Designing a minibinder against a DUF1722 domain

A lone tryptophan sits among the polar and charged side chains of a helical site on the target, a DUF1722 domain-containing protein from Bacillales. The structures and binding effects described here, however believable, are all computed rather than measured.

Target: MRAQLEKRWREEKYAVLFYSQRHYQAIRTYLKNPQANETKLNAIIEEAKQQPLTQGSMQNACAHMWGYFKKYATASESARYKELLLQLTGDAEEMRCFLAQLADKYSVTYLQNSTILQQKSFGKIVDKGYNKNEYD

Starting binder: MSYEELLKLLEKVLRGLERRKELSDQDQFKVQNLIIKLMKLLSSPQSKELFELYQQGPNPDENGDFSPESVKEMIKILKKIIKKAKKNMKENQ

Predicted complex (target, then binder):
Amino acid sequence: MRAQLEKRWREEKYAVLFYSQRHYQAIRTYLKNPQANETKLNAIIEEAKQQPLTQGSMQNACAHMWGYFKKYATASESARYKELLLQLTGDAEEMRCFLAQLADKYSVTYLQNSTILQQKSFGKIVDKGYNKNEYD
Amino acid sequence: MSYEELLKLLEKVLRGLERRKELSDQDQFKVQNLIIKLMKLLSSPQSKELFELYQQGPNPDENGDFSPESVKEMIKILKKIIKKAKKNMKENQ
Repeated sequence: MRAQLEKRWREEKYAVLFYSQRHYQAIRTYLKNPQANETKLNAIIEEAKQQPLTQGSMQNACAHMWGYFKKYATASESARYKELLLQLTGDAEEMRCFLAQLADKYSVTYLQNSTILQQKSFGKIVDKGYNKNEYD
Repeated sequence: MSYEELLKLLEKVLRGLERRKELSDQDQFKVQNLIIKLMKLLSSPQSKELFELYQQGPNPDENGDFSPESVKEMIKILKKIIKKAKKNMKENQ
């Protein structure tokens, strides 16, 4: 059903973008097809999540999400975003946690429902020298 | 890639936007990538200046689409960023 496709896409678009801009664009094109279905959509989403993470893809997804906060954020929050943006490593756990905290603080429901910000075990996919205590 | 090469690539994107008068998500992706690379080559104060200019740029809507006015906003911001980045290059020589 079309409404379910769009809901599924809204929840997953920033996760897909985080992994692959190519898959993000492919899904946007695919969803213009009136014959689009959830089985194919889910297949493209899962293929995207299997792509190797790159700093470029992570930075791009973070910038899209940060756009929701730009006009509300304090100077301290903007400075923190800049620091995290320049130092993205692994799966950007500290940045994703920060954006999730901002989504709650500013009541941005769209981001609260975004799966890339809901993962309980941030960092379990990539475990390489990420030091959470450097930012606390 | 050198600071000068990054600037030339950013100027090329600007010229393309001026010619096409359209802004895509792929254009924004490339612009952000280039600006972040420039920021990594600058002192902290200079990096902050570029970041703050870039933050004044357009945002896509929730569907990832840009309004027609967004290309004008991006062109304006890129001109400011390039001017500042060129000044920073001369000061660092």

Each mutant is compared with the parent, the best design so far. Edits are always to the binder, whose helix 2, helix 3 and following loop face the site.

1. What happens when loop residues glutamate 62 and aspartate 65 become aspartate and threonine? Prediction: the mutant ranks far worse. Asp62 keeps a backbone hydrogen bond to target Lys13 but trades packing on Tyr110 for a hydrogen bond to Tyr68. Neutral Thr65 cannot replace the salt bridge to target Arg28, a likely cost, though the edits are not separated.

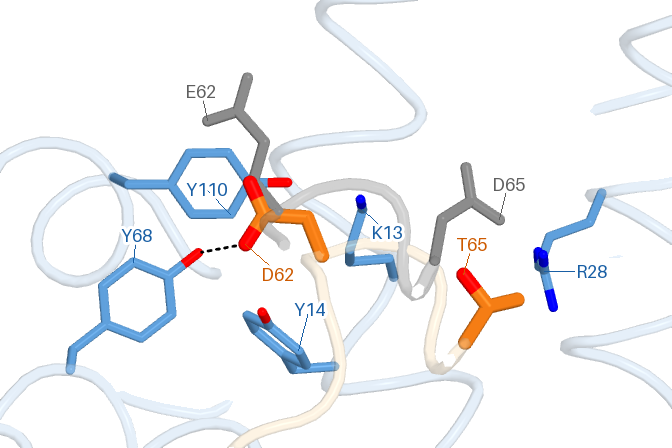
Glutamate 62 to aspartate and aspartate 65 to threonine near target Lys13, Arg28, Tyr68 and Tyr110, with old side chains gray, new ones orange and target residues blue. Here and below, any dashes link polar atoms that lie close in one sampled model; a bond that most other predictions lack is treated as absent in the text.

2. What about asparagine 59 to glutamine and glycine 64 to leucine, in the same loop? Prediction: a large loss. The parent's Asn59 hydrogen-bonds to and rests against target Lys70, while Gly64 only grazes Tyr24 and Arg28. The mutant's placement is too uncertain to read contacts from, but larger side chains might distort the loop.

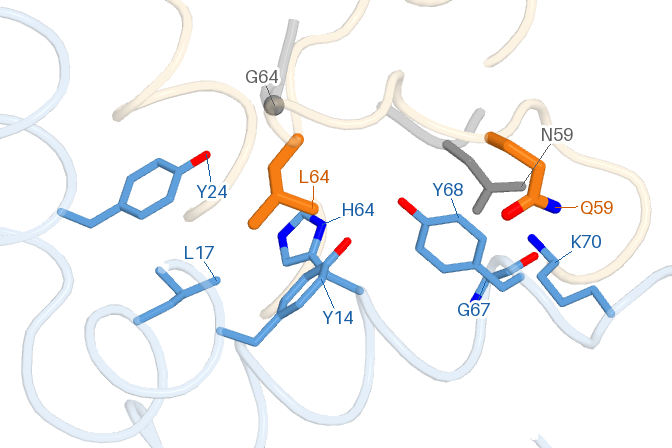
Asparagine 59 to glutamine and glycine 64 to leucine, with target Tyr24, His64, Gly67 and Lys70.

3. How does helix 2 respond to phenylalanine 29 to glutamine and glutamine 32 to arginine? Prediction: computed binding falls sharply. Gln29 gives up the ring's packing against target Gln21, Gly56 and Asn60. Arg32 hydrogen-bonds to target Gln25 instead of the Gln59 backbone and brings positive charge close to Arg28, which probably repels it.

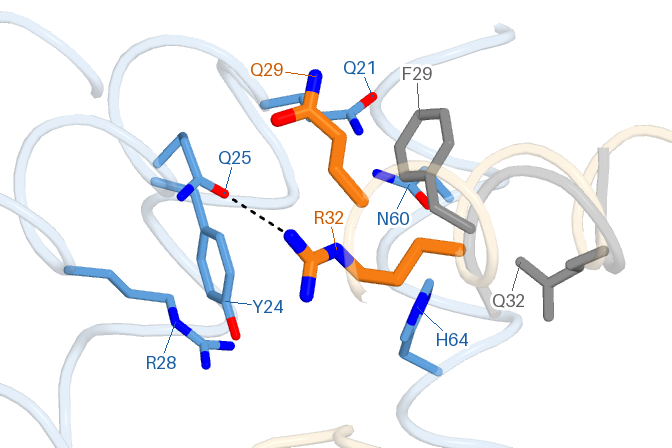
Phenylalanine 29 to glutamine and glutamine 32 to arginine near target Gln21, Gln25, Arg28 and Asn60, with the old binder laid onto the new pose.

4. What follows from glutamine 26 to serine in helix 2 and glutamine 55 to arginine in helix 3? Prediction: the complex is strongly destabilized. Binder Gln26 hardly meets the target, whereas binder Gln55 hydrogen-bonds to Trp66 and, through its backbone, to Lys70. No reliable pose emerges, so poor tolerance of arginine near target Lys70 is only a guess.

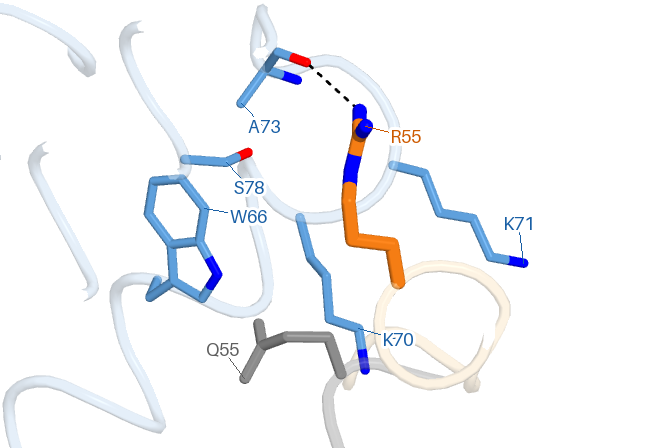
Glutamine 55 to arginine, with target Trp66, Lys70 and Lys71.

5. What do isoleucine 36 to leucine in helix 2 and glutamate 62 to methionine do? Prediction: the mutant binds more weakly. Leu36 lies against target Gln59 and Leu85 just as isoleucine does. Met62 keeps the contacts with target Lys13 and Tyr110 and adds packing on Tyr68. The contacts do not explain the loss.

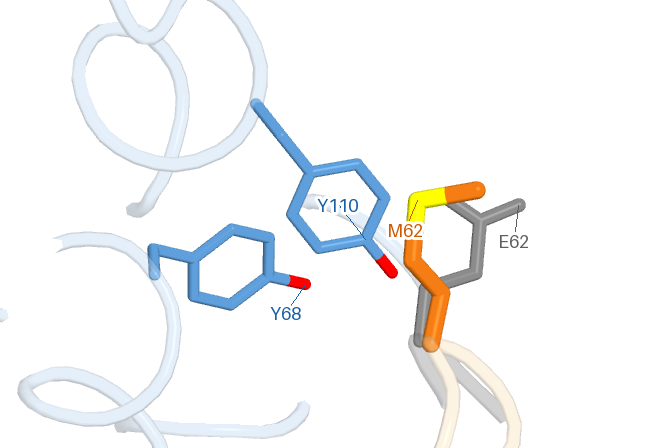
Glutamate 62 to methionine, with target Tyr68 and Tyr110.

6. Suppose isoleucine 36 becomes threonine, asparagines 59 and 63 become tyrosines, and aspartate 65 becomes tryptophan: what then? Prediction: it ranks much worse. Smaller Thr36 no longer reaches target Leu85. In the loop, the hydrogen bonds to target Lys70 and Arg28 disappear, as does the Arg28 salt bridge. Tyr59 and Trp65 still lean on those residues, but packing seems a poor substitute for polar pairing.

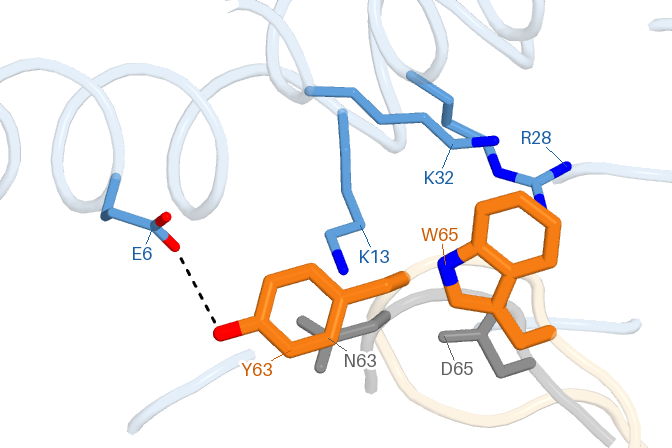
Asparagine 63 to tyrosine and aspartate 65 to tryptophan, with target Lys13 and Arg28.

7. How do glutamine 28 to valine in helix 2 and lysine 48 to threonine in helix 3 fare? Prediction: a gain, and this mutant becomes the parent. Val28 gives up only a glancing contact with target His64. Lys48 sits at the fringe of target Lys82, and Thr48 hydrogen-bonds to it. Replacing a like charge with a hydroxyl plausibly helps, although the valine may contribute.

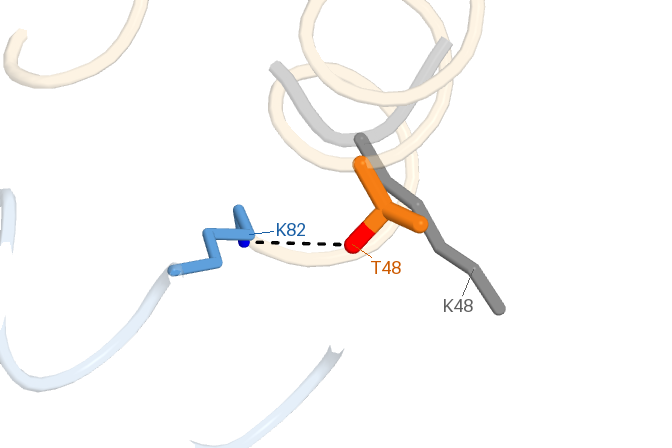
Lysine 48 to threonine, with target Lys82.

8. What comes of phenylalanine 29 to asparagine with isoleucine 36 to tyrosine? Prediction: binding is much weaker. Asn29 hydrogen-bonds to target Gln21 but no longer covers Gly56 and Ser57. Tyr36 keeps isoleucine's partners, yet binder Gln32 and Thr48 lose their hydrogen bonds, so its bulk may be shifting the fit.

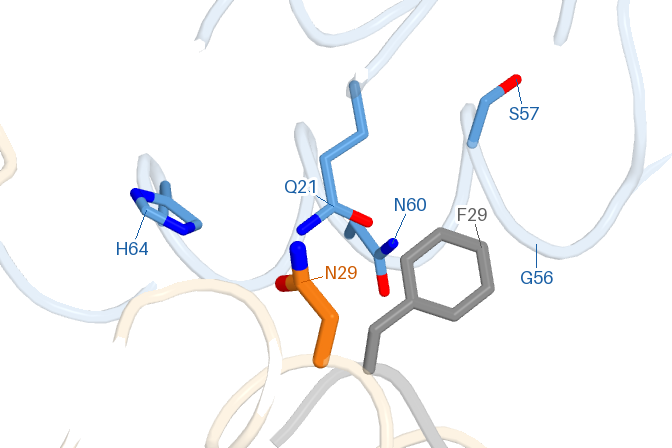
Phenylalanine 29 to asparagine, with target Gln21, Gly56, Ser57 and Asn60.

9. What if glutamine 26 goes to valine, phenylalanine 29 to tyrosine, asparagine 59 to tryptophan and aspartate 65 to leucine? Prediction: computed binding drops steeply. Val26 makes no lasting contact, and Tyr29 retains most of the ring's packing. Trp59 spreads over target Ala63, Gly67 and Lys70 without the Lys70 hydrogen bond, and Leu65 forfeits the Arg28 salt bridge. The lost polar pairs are again the likely cause.

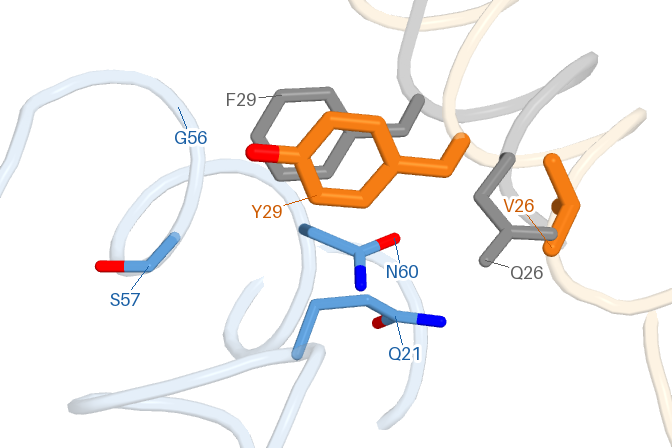
Phenylalanine 29 to tyrosine and glutamine 26 to valine, with target Gln21, Gly56, Ser57 and Asn60.

10. What is the effect of lysine 12 to glutamate, lysine 37 to aspartate, serine 44 to glutamate and asparagine 63 to aspartate? Prediction: tighter binding, and all four carry forward. Positions 12 (helix 1) and 37 (helix 2) make no lasting target contact. Glu44, in the loop before helix 3, forms a salt bridge with target Lys82 as Thr48's bond to it lapses. Asp63 keeps the backbone bond to target Arg28. Added negative charge may suit this lysine- and arginine-bearing site, but no single edit can be credited.

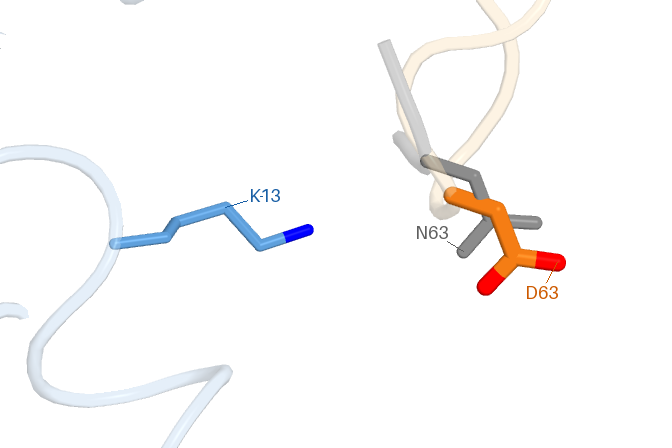
Asparagine 63 to aspartate, with target Lys13.

11. How does the loop take proline 60 to arginine and glutamate 62 to glutamine? Prediction: the mutant ranks worse. Arg60 gains a hydrogen bond to target His64, while the backbone bond at 62 moves from target Lys13 to Tyr68. Binder Gly57 and Asn59 lose bonds to Lys70 and Gly67, suggesting a displaced loop.

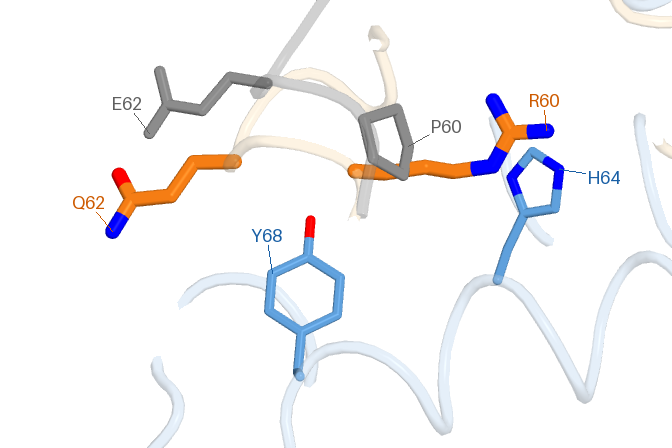
Glutamate 62 to glutamine and proline 60 to arginine, with target His64 and Tyr68.

12. What happens when glutamines 32 and 55 both shorten to asparagine? Prediction: the complex is stabilized, making this the new parent. Asn32 still rests on target Ala63 and adds a hydrogen bond to Asn60, while binder Asn33 and Lys40 gain bonds to target Gln59. Asn55 keeps the Trp66 bond but loses the backbone bond to Lys70. The richer network along helix 2 is the likelier source of the gain.

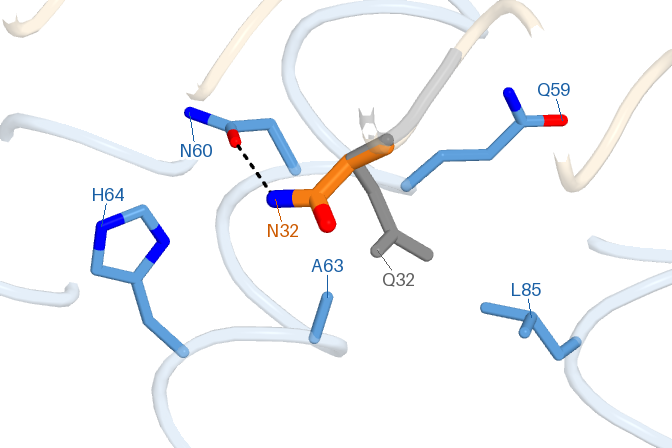
Glutamine 32 to asparagine, with target Gln59, Asn60 and Ala63.

13. What about glutamate 44 to leucine with proline 60 to glutamate? Prediction: essentially no change, so the parent stays. Leu44 drops the salt bridge to target Lys82, while Glu60 touches and hydrogen-bonds to His64. Either the effects cancel or neither matters much.

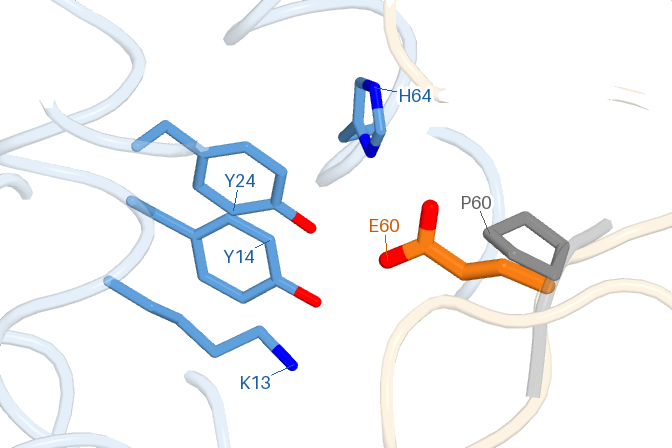
Proline 60 to glutamate, with target Lys13, Tyr24 and His64.

14. What results from aspartate 25 to methionine, aspartate 37 to arginine, asparagine 59 to glutamine and glutamate 62 to glutamine? Prediction: computed binding goes down. On helix 2, Met25 lies against target Tyr24 and His64 but loses aspartate's salt bridge to Arg28. Binder Gln59 loses the hydrogen bonds to Gly67 and Lys70. Arg37 makes no lasting contact and Gln62 keeps its partners, so the missing polar pairs and reduced negative charge are the suspects.

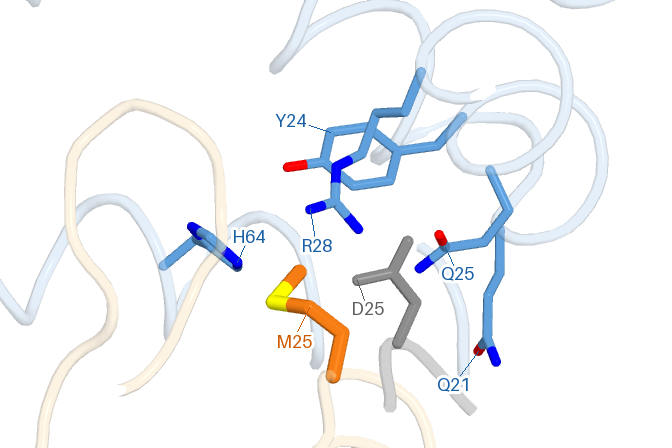
Aspartate 25 to methionine, with target Gln21, Tyr24, Arg28 and His64.

15. How does helix 3 respond to serine 47 to glutamine and phenylalanine 51 to histidine? Prediction: it ranks level with the parent and is not kept. Gln47 exchanges a hydrogen bond to target Lys82 for packing on Lys82 and Leu86. His51 still lies against target Tyr81 and Lys82 and hydrogen-bonds to Ser78, so a polar ring appears acceptable here.

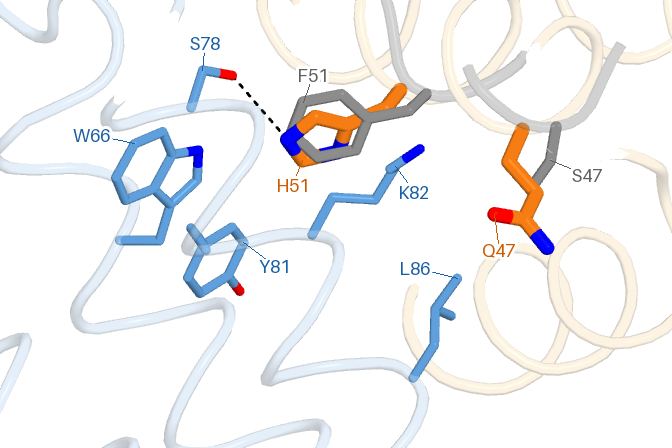
Phenylalanine 51 to histidine and serine 47 to glutamine, with target Ser78, Tyr81, Lys82 and Leu86.

16. What if glutamine 26 becomes leucine, phenylalanine 29 glutamate, glutamate 44 arginine and phenylalanine 51 tyrosine? Prediction: neither gain nor loss, and the parent remains. Glu29 loses contact with target Gly56, and Arg44 loses the Lys82 salt bridge. Leu26 gains a backbone bond to target Gln21, and Tyr51 adds hydrogen bonding to Ser78 while preserving the ring's packing. These may compensate, but the salt bridge again looks dispensable.

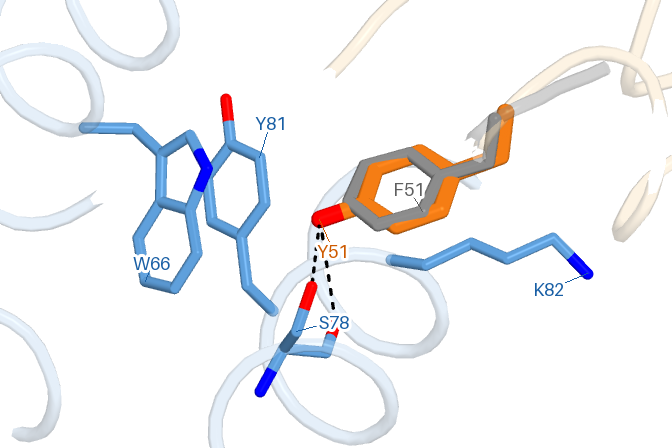
Phenylalanine 51 to tyrosine, with target Ser78, Tyr81 and Lys82.

17. What do valine 28 to isoleucine and glutamate 62 to valine do? Prediction: binding holds steady, leaving the parent in place. Ile28, like valine, only skims target Asn60 and His64. Val62 loses packing on target Tyr110 but keeps the backbone bond to Lys13. Neither that packing nor the charge at 62 seems essential.

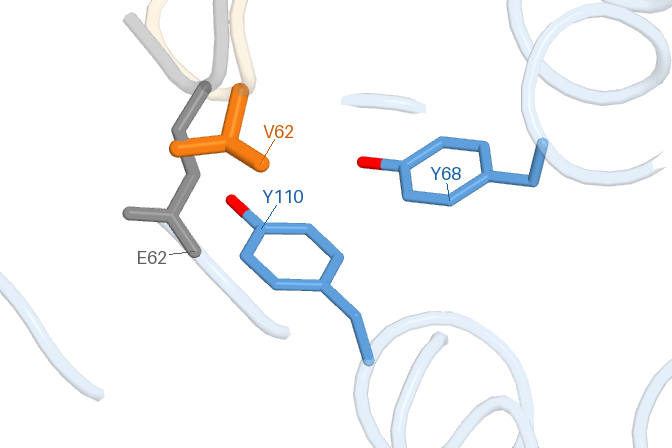
Glutamate 62 to valine, with target Tyr68 and Tyr110.

18. How do phenylalanine 29 to lysine and asparagine 55 to glutamine fare? Prediction: the ranking is about the same, and the parent stands. Lys29 covers target Gln21, Gly56 and Asn60 as the ring does, presumably with its long hydrocarbon stem. Binder Gln55 keeps the Trp66 bond. Tolerance of this reversal hints that Asn32 mattered more in mutant 12.

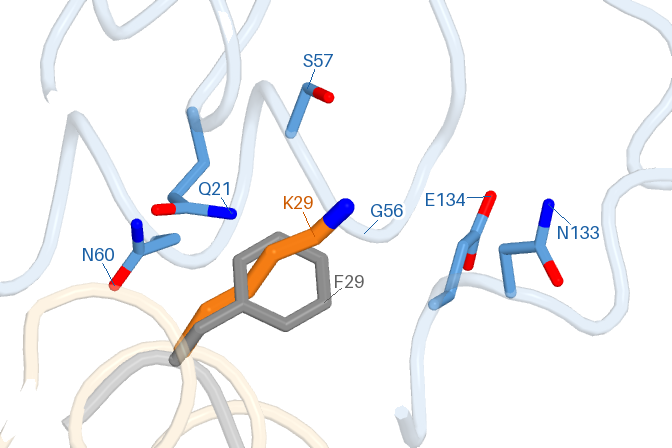
Phenylalanine 29 to lysine, with target Gln21, Gly56 and Asn60.

The best design is mutant 12, which includes the edits of mutants 7 and 10. It is predicted to bind far more tightly than the start, with a confidently modelled interface.

Final binder: MSYEELLKLLEEVLRGLERRKELSDQDVFKVNNLIIDLMKLLSEPQSTELFELYNQGPNPDEDGDFSPESVKEMIKILKKIIKKAKKNMKENQ

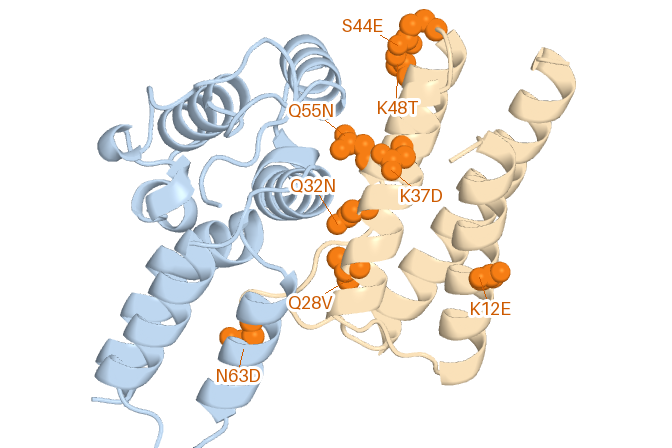
The final complex, with the target pale blue, the binder pale orange and side chains that differ from the start as orange spheres.

What does this target want? Since edits always came in groups, each preference is an inference. The predictions favor an acidic binder, with aspartates at 25 and 65 pairing with target Arg28. They favor asparagine at 59 for target Gly67 and Lys70, asparagine at 32 for Asn60, and either amide at 55 for Trp66. Binder Asn33 and Lys40 extend the network to target Gln59.

For packing, they favor isoleucine at 36 against target Leu85 and a ring at 51 against Tyr81 and Lys82. Phenylalanine suits 29, though lysine and glutamate appear in neutral mutants, and position 44 is permissive. The changes to avoid are those seen only in predicted losses, notably arginine at 32 or 55, replacement of Asp25, Ile36, Asn59 or Asp65, and bulky residues at 63 or 64.